Designing a minibinder against a Herbaspirillum hemagglutinin repeat protein

The target is a hemagglutinin repeat-containing protein from Herbaspirillum, possibly just one domain of it. The binding site consists mostly of beta strands, with a few adjoining loops.

Target sequence: MTQVRASGKVNIDTGRDANLIGATVSGDKVVANAGCDLNIACTLQGEELTQAKISIDQPLDMRMEVLEIDEHVPAIKMEIGLKIIQFQHEIVYRGAVWFQGETWSDFISNLEQGDGEANLKDMSDIFSLKLIRGIDTDSLIWKFRKEAVDASVGEAGFMCKSANINPFVEEFLSFYRWWE

The 75-residue starting binder: MDDDDEIDDDGEDGRFRFTIDSHVLEFRAIEGDPSVEHTVRLVIDDDDRHRRLFIILEEDDDDSNNNRLYVRFVI

This is the structural model for those sequences.
């Protein structure tokens, strides 16, 4: 078992695939970059590694994981998995999109305010997530739309109310924003 | 160019799948105990070269804040 340890920041930068399979990486901050592929199929230990994922169970089942970064824009490529079971039907979405760092930071800032709206959109306008704060409940809106060159379209959305959105908010607030 | 923008209808399952690039969207009916009345609007439009499917699911309630789930496929 390979271990990487530091008292501060741990950076893993390669010009090719980064494979962290069966390894333990620990530190106050852990950042992994790959020139080609980033494979995260290991046990990552430390608070910074748990901040490389978003895992939400309510009001919808959503997972987000960093696939790539671009230090120059800056931007993060996220793999998103989402499942909604409502009205005796199931939607499952999986895809990867790029988020600009500034857009992500604005979303976090708006979540921290605790009123009004917070809106997260990817750079290609395929995926969006909006939280609208209300008096007794908050509204969460997810949208997906992708149009292909041949004019084929896949589109989905979910709008719901939640009486306890705090776990959703806390999960996003814990995510590590290396570009700041 | 590998354009994977297709809808897979697996026949008897009532499952619809849209795939393009890294994006996969699947929609299906499931068996379950309904806890809320809801409205299903299903539109299937099939012109000469395209199949369109539009499904809207929402609570049967006059409250404008109803939960709503929708899916739209155009090929």
């Amino acid at each position: 078992m390979t271990q990487v340890r530091a008292s501060g920041k741990v950076n893993i930068d390669t010009g090719r695939d980064a494979n962290l399979i069966g390894a333990t990486v620990s530190g106050d901050k852990v950042v992994a970059n790959a020139g080609c592929d980033l494979n995260i199929a290991c046990t990552l230990q430390g608070e910074e590694l748990t901040q490389a994922k978003i895992s939400i169970d309510q009001p919808l089942d959503m997972r987000m994981e960093v696939l790539e970064i671009d230090e120059h824009v800056p931007a993060i490529k996220m793999e998103i998995g989402l499942k909604i079971i409502q009205f005796q039907h199931e939607i499952v979405y999986r895809g990867a999109v790029w988020f600009q760092g500034e857009t992500w930071s604005d979303f976090i800032s708006n979540l921290e305010q605790g009123d009004g709206e917070a809106n997260l959109k990817d750079m290609s306008d395929i995926f969006s997530l909006k939280l609208i704060r209300g008096i007794d409940t908050d509204s969460l809106i997810w949208k997906f739309r992708k149009e292909a060159v041949d004019a084929s379209v896949g589109e989905a959305g979910f709008m719901c109310k939640s009486a306890n959105i705090n776990p959703f908010v806390e999960e996003f607030l814990s995510f590590y924003r290396w570009w700041e | 160019m590998d354009d994977d923008d297709e809808i897979d209808d697996d026949g008897e399952d009532g499952r619809f799948r849209f795939t393009i690039d890294s994006h996969v969207l699947e929609f299906r009916a499931i068996e379950g105990d309904p806890s809320v009345e809801h409205t299903v609007r299903l539109v299937i439009d099939d012109d000469d070269r395209h199949r369109r499917l539009f499904i809207i699911l929402e609570e049967d309630d006059d409250d404008s804040n109803n939960n709503r789930l929708y899916v739209r496929f155009v090929i």

Nothing here is measured in a lab: all structures and outcomes are computed predictions.

In the starting model, the binder's second strand pairs with target residues Q88 to R94, and its fifth strand with V153 to M159. Every swap is in the binder and is made on the best design so far. Residues numbered above 75 always belong to the target.

Trial 1 makes Y70F in the fifth strand, where the tyrosine lies against target E155, A156 and G157 and shares a backbone hydrogen bond with G157. Predicted affinity is essentially unchanged, so the swap is dropped. Phenylalanine keeps these contacts, suggesting that the hydroxyl adds little.

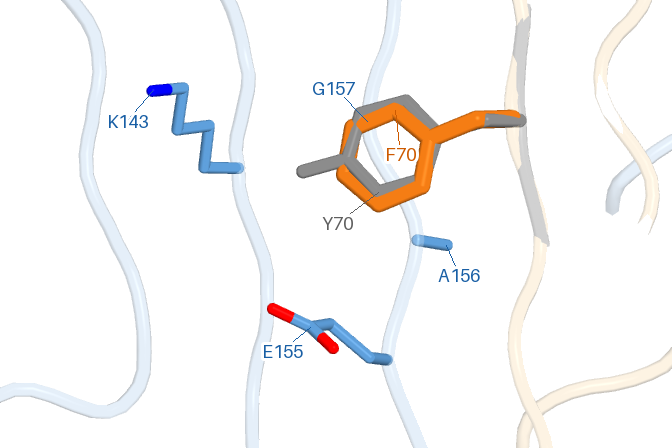
Y70F beside target E155, A156 and G157, with the old side chain gray, the new one orange and target residues blue. These views use one predicted model apiece and draw its polar contacts as dashes; some don't hold up in repeat predictions, and the text doesn't count them.

Trial 2 combines Y70S with I20A, whose first-strand isoleucine touches target K146 and A148. The variant ranks about level and is not kept. Alanine reaches the same partners, while serine retains only the backbone bond. The ring seems dispensable, although a new salt bridge from binder D21 to K146 may compensate.

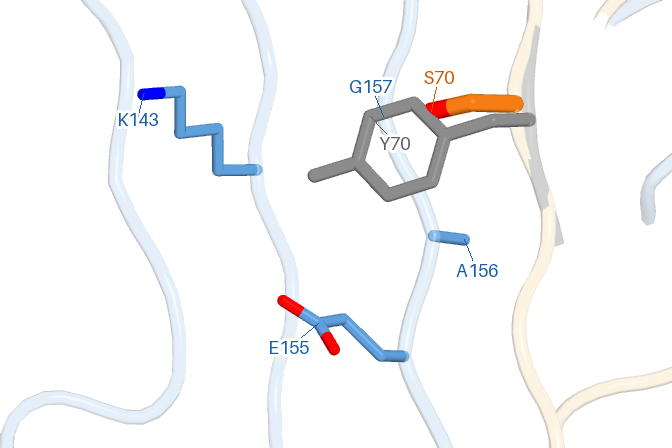
Y70S near target E155, A156 and G157.

Trial 3 joins Y70S to V24T and H38I. Binder V24 pairs with the backbone of R94, and third-strand H38 touches F87 and Q88, hydrogen-bonding to the F87 backbone. The combination is predicted to impair binding and is discarded. Threonine preserves the pairing, but isoleucine cannot make the histidine's bond, and the binder shifts position. Since Y70S was tolerated before, suspicion falls on the other swaps, without separating them.

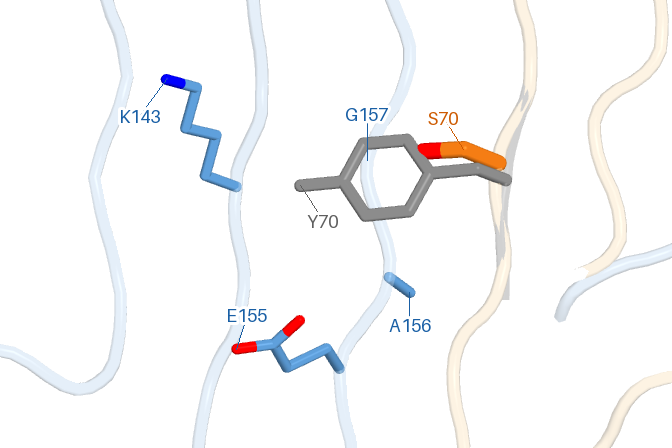
Y70S with target K143, E155, A156 and G157.

Trial 4 makes D3M, in a loop with no lasting hold on the target, and R68W, where the fifth-strand arginine offers only a backbone bond to M159. Predicted affinity is higher, and this becomes the best design so far. Tryptophan keeps that bond and spreads over target I141, G157, F158 and M159, while M3 stays out of contact. Covering this hydrophobic patch is the likely benefit, though the swaps are not tested apart. The H38 hydrogen bond disappears here too, so it seems inessential.

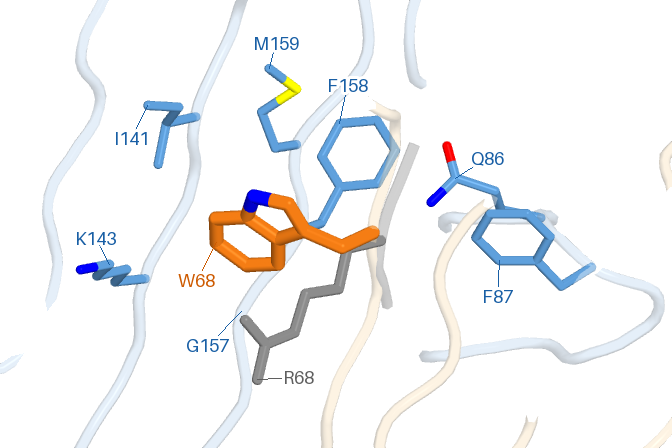
R68W among target I141, G157, F158 and M159.

Trial 5 tries I30L, V40R and L57I. The binder's loop residue I30 touches I85, Q88 and H89, third-strand V40 has no regular partner, and fourth-strand L57 rests against F87 and H89. Together they leave predicted binding much as it was, and the set is passed over. L30 also reaches E90, I57 keeps the leucine's partners, and R40 finds none. A flat result can conceal opposing effects.

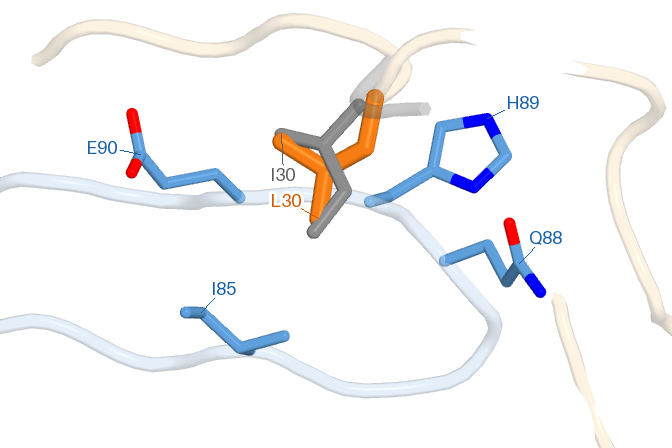
I30L beside target I85, Q88, H89 and E90.

Trial 6 makes E26R, R28Q and V36I. In the binder's second strand, E26 pairs with the backbone of V92, and R28 both pairs with E90 and forms a salt bridge to it. Loop residue V36 only grazes F87. The variant ranks far worse and is rejected. Its placement is too uncertain to read contacts from. Plausibly, glutamine forfeits the salt bridge while R26 brings positive charge near target R94, but neither swap is isolated.

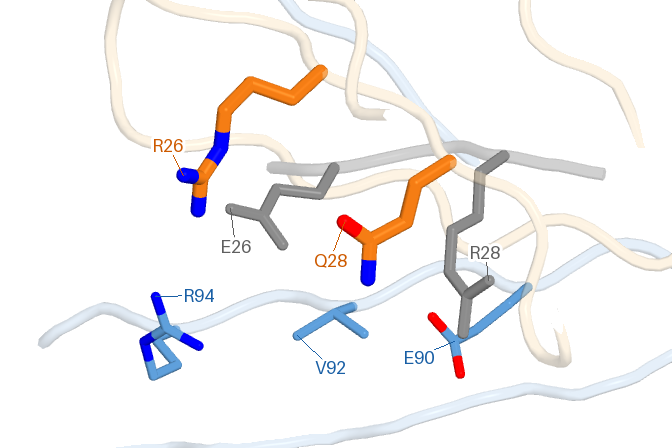
R28Q and E26R laid onto the earlier design's pose, with target E90, V92 and R94.

Trial 7 pairs S35D, at a loop position with no persistent contact, with E58S, whose fourth-strand glutamate just brushes F87. The pair is expected neither to help nor to hurt, and is left behind. Both new residues remain peripheral, which probably explains the indifference.

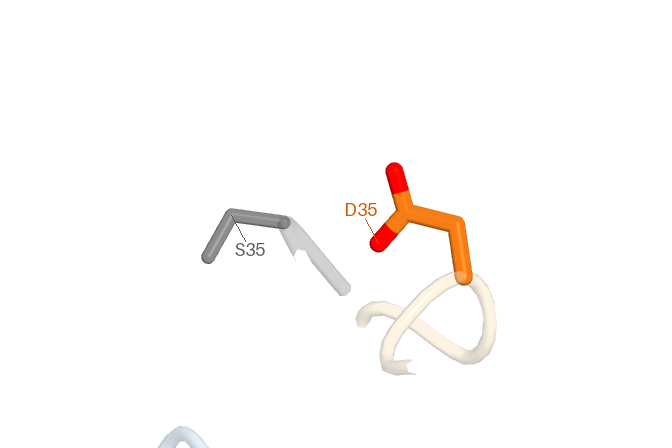
S35D, with the old binder laid onto the new pose and no target residue close enough to draw.

Trial 8 makes E26Q and A29S in the second strand, where the glutamate pairs with V92 and the alanine touches H89. Predicted affinity holds steady, and neither is adopted. Q26 maintains the pairing and S29 hydrogen-bonds to H89, while some neighboring contacts with F87 and I91 fade. Position 26 apparently does not need a negative charge.

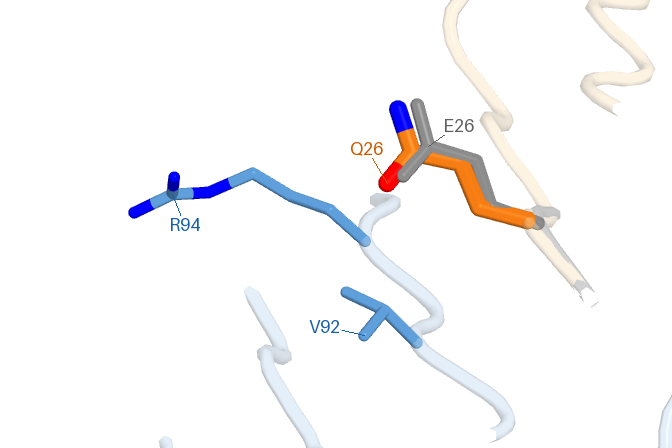
E26Q near target V92 and R94.

Trial 9 tests L57I alone, replacing the leucine against target F87 and H89. This is predicted to improve binding and is carried forward. Isoleucine has the same partners, while elsewhere binder F18 regains contact with K146 and S22 bonds to the A96 backbone. Beta-branched side chains suit strands, so isoleucine may steady the sheet, though its own contacts do not explain the gain.

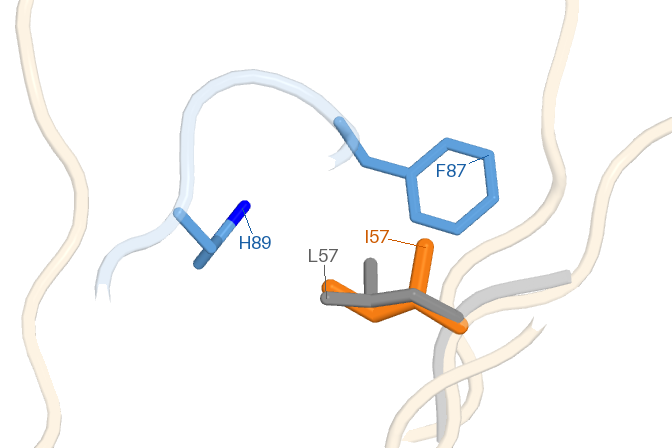
L57I against target F87 and H89.

Trial 10 makes R28K alone, exchanging the arginine that bridges to target E90 for another positive residue. Predicted affinity is lower, so arginine stays. Lysine keeps the backbone pairing and still touches E90, but the salt bridge is gone. Arginine's longer reach and broad guanidinium group probably engage the carboxylate more reliably.

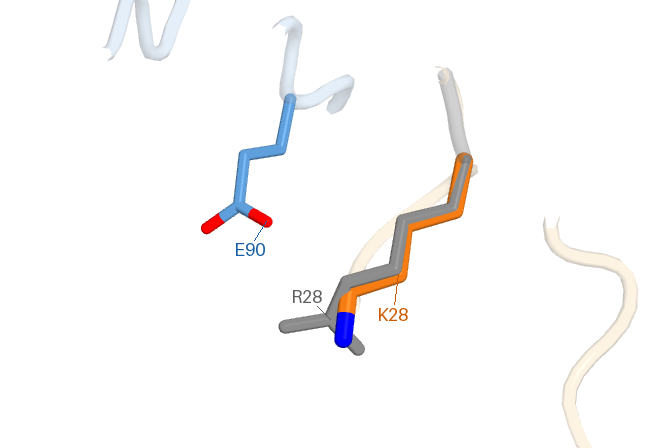
R28K beside target E90.

Trial 11 combines V24N, at the valine paired with R94, and L69I, at a fifth-strand leucine nestled among Q86, F87, I91 and F158. The result is predicted to bind worse and is set aside. I69 keeps those neighbors and N24 adds contacts with Y93 and F144, but binder F18 loses K146, S152 and G154. Asparagine's weak preference for strands or the altered shape at 69 could be responsible.

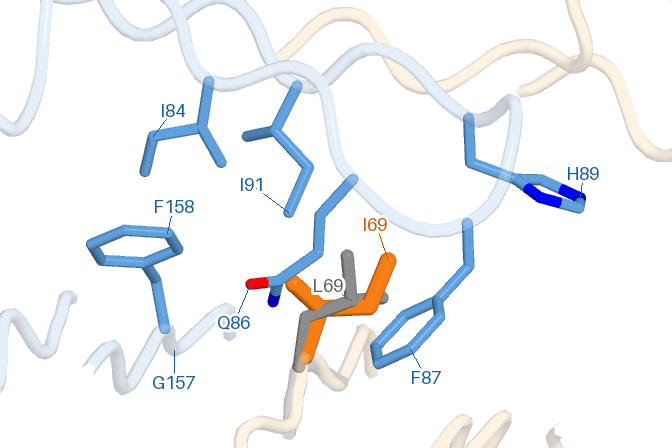
L69I among target Q86, F87, I91 and F158.

Trial 12 makes R28K, at the bridge to E90, together with H38T, whose histidine now touches only F87. This ranks worse and is not retained. Threonine still meets F87, and lysine again lacks the salt bridge. R28K carries a predicted penalty by itself, so the threonine's effect is unclear.

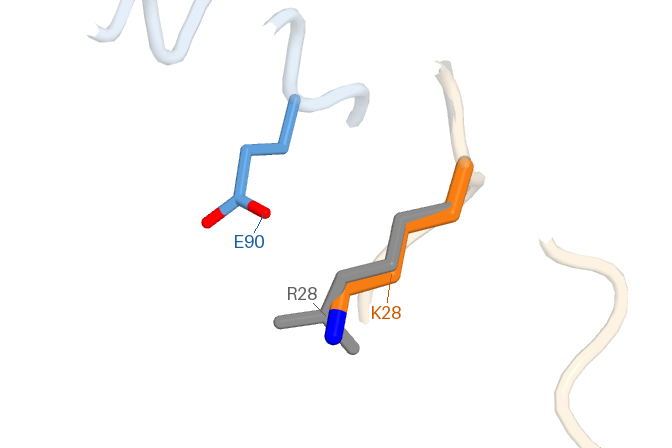
R28K with target E90.

Trial 13 tries R28H opposite E90 and I57L against F87 and H89. These swaps are expected to hurt, and both are dropped. Histidine hydrogen-bonds to E90 but, being shorter and mostly neutral, forms no salt bridge. Leucine keeps the same partners yet undoes an earlier gain, so either swap could account for the loss.

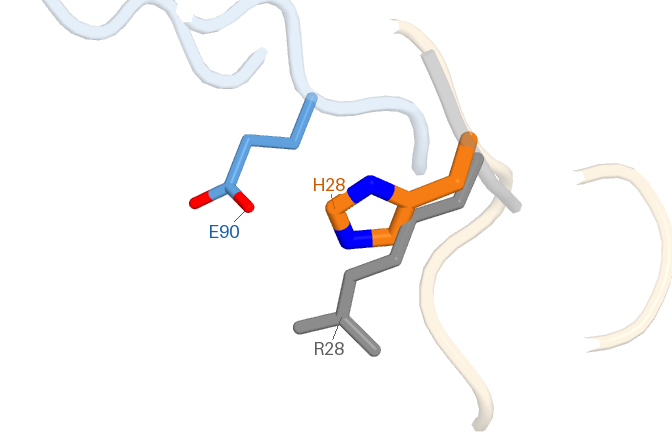
R28H near target E90, with the old binder laid onto the new pose.

Trial 14 makes three loop swaps: I30L, S35D and H50R. Binder I30 currently touches only Q88, while S35 and H50 have no consistent partners. The variant is predicted to bind better and takes over as the best design so far. L30 keeps its backbone bond to Q88 and extends to I85, H89 and E90. R50 hydrogen-bonds to the D150 backbone and touches A151, while D35 remains free. The wider coverage at 30 and the new foothold at 50 are both plausible causes, but neither is isolated.

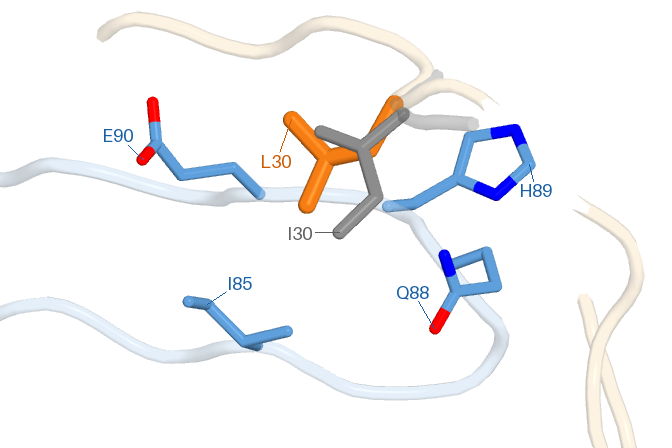
I30L with target I85, Q88, H89 and E90, the old binder laid onto the new pose.

Trial 15 couples R28K, opposite E90, with W68G, at the tryptophan covering I141, G157, F158 and M159. Predicted affinity falls, and the variant is discarded. Glycine preserves the backbone bond to M159 but leaves the patch bare. Lysine does form the salt bridge this time, which points toward the missing tryptophan, though R28K may still contribute.

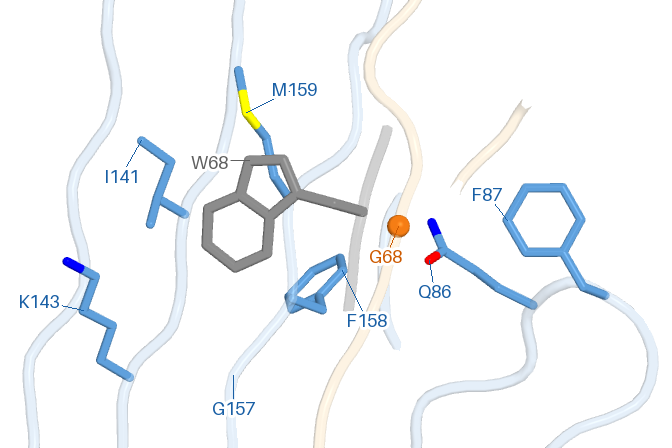
W68G near target I141, G157, F158 and M159.

Trial 16 makes D2A and V40R, neither old residue having a stable contact with the target. The pair is predicted to impair binding and is not kept. A2 stays clear, R40 just skims H89, and binder P34 loses F87 and Q88. The contacts offer no clear cause. If V40R is unfavorable, it may have masked the benefit of L57I in trial 5.

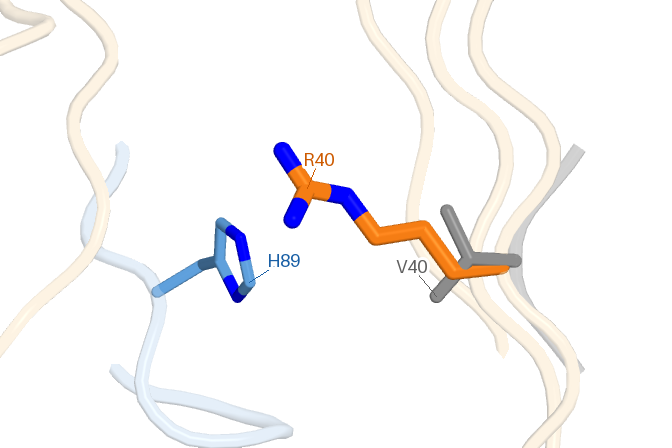
V40R near target H89.

Trial 17 makes H23E in the second strand, where histidine hydrogen-bonds to Y93 and touches I126, F144 and K146. It ranks about the same, so histidine remains. Glutamate keeps those partners and adds G95 and a bond to the A96 backbone, while binder S22 loses its own bond there. The exchange may simply balance out.

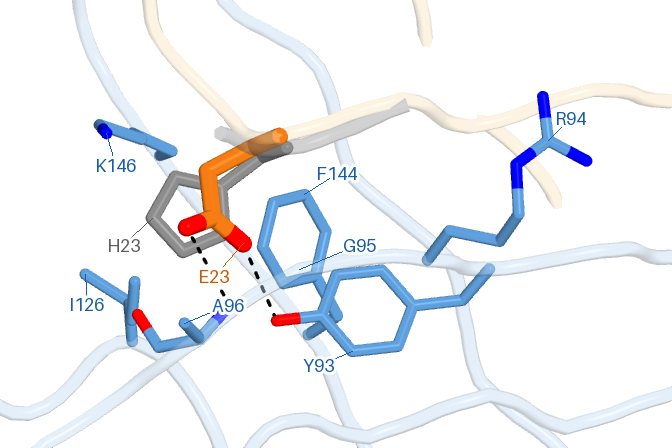
H23E among target Y93, G95, A96, I126, F144 and K146.

The overall best is the design from trial 14, carrying D3M, I30L, S35D, H50R, L57I and R68W. It ranks far better than the start, and its interface is predicted with confidence.

Final sequence: MDMDDEIDDDGEDGRFRFTIDSHVLEFRALEGDPDVEHTVRLVIDDDDRRRRLFIIIEEDDDDSNNNWLYVRFVI

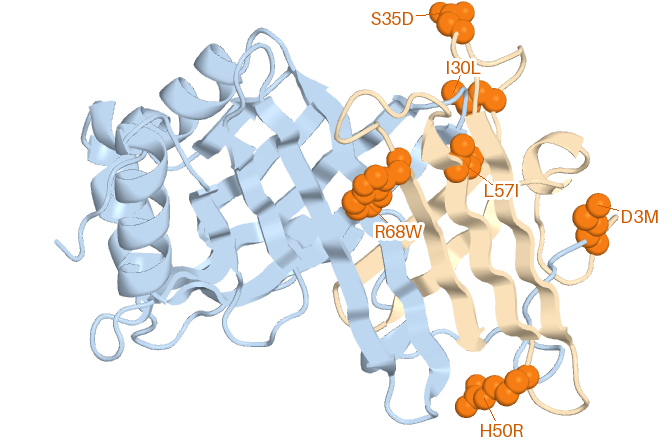
The final complex, with the target pale blue, the binder pale orange and side chains that differ from the start as orange spheres.

The predictions favor a binder that pairs backbones with both target strand edges, through binder positions 24 to 30 and 68 to 74. They favor arginine at 28 facing E90, a large aromatic at 68 over I141 and G157 to M159, and isoleucine at 57 against F87 and H89. Leucine at 30 and arginine at 50 accompany a predicted gain, although only as part of a group. There appears to be latitude at 20, 23, 29 and 70, and glutamine is tolerated at 26.

The main thing to avoid is replacing R28, even with lysine, since every variant doing so ranks worse. With less certainty, the predictions also discourage glycine at 68, arginine at 26 or 40, and polar replacements for V24.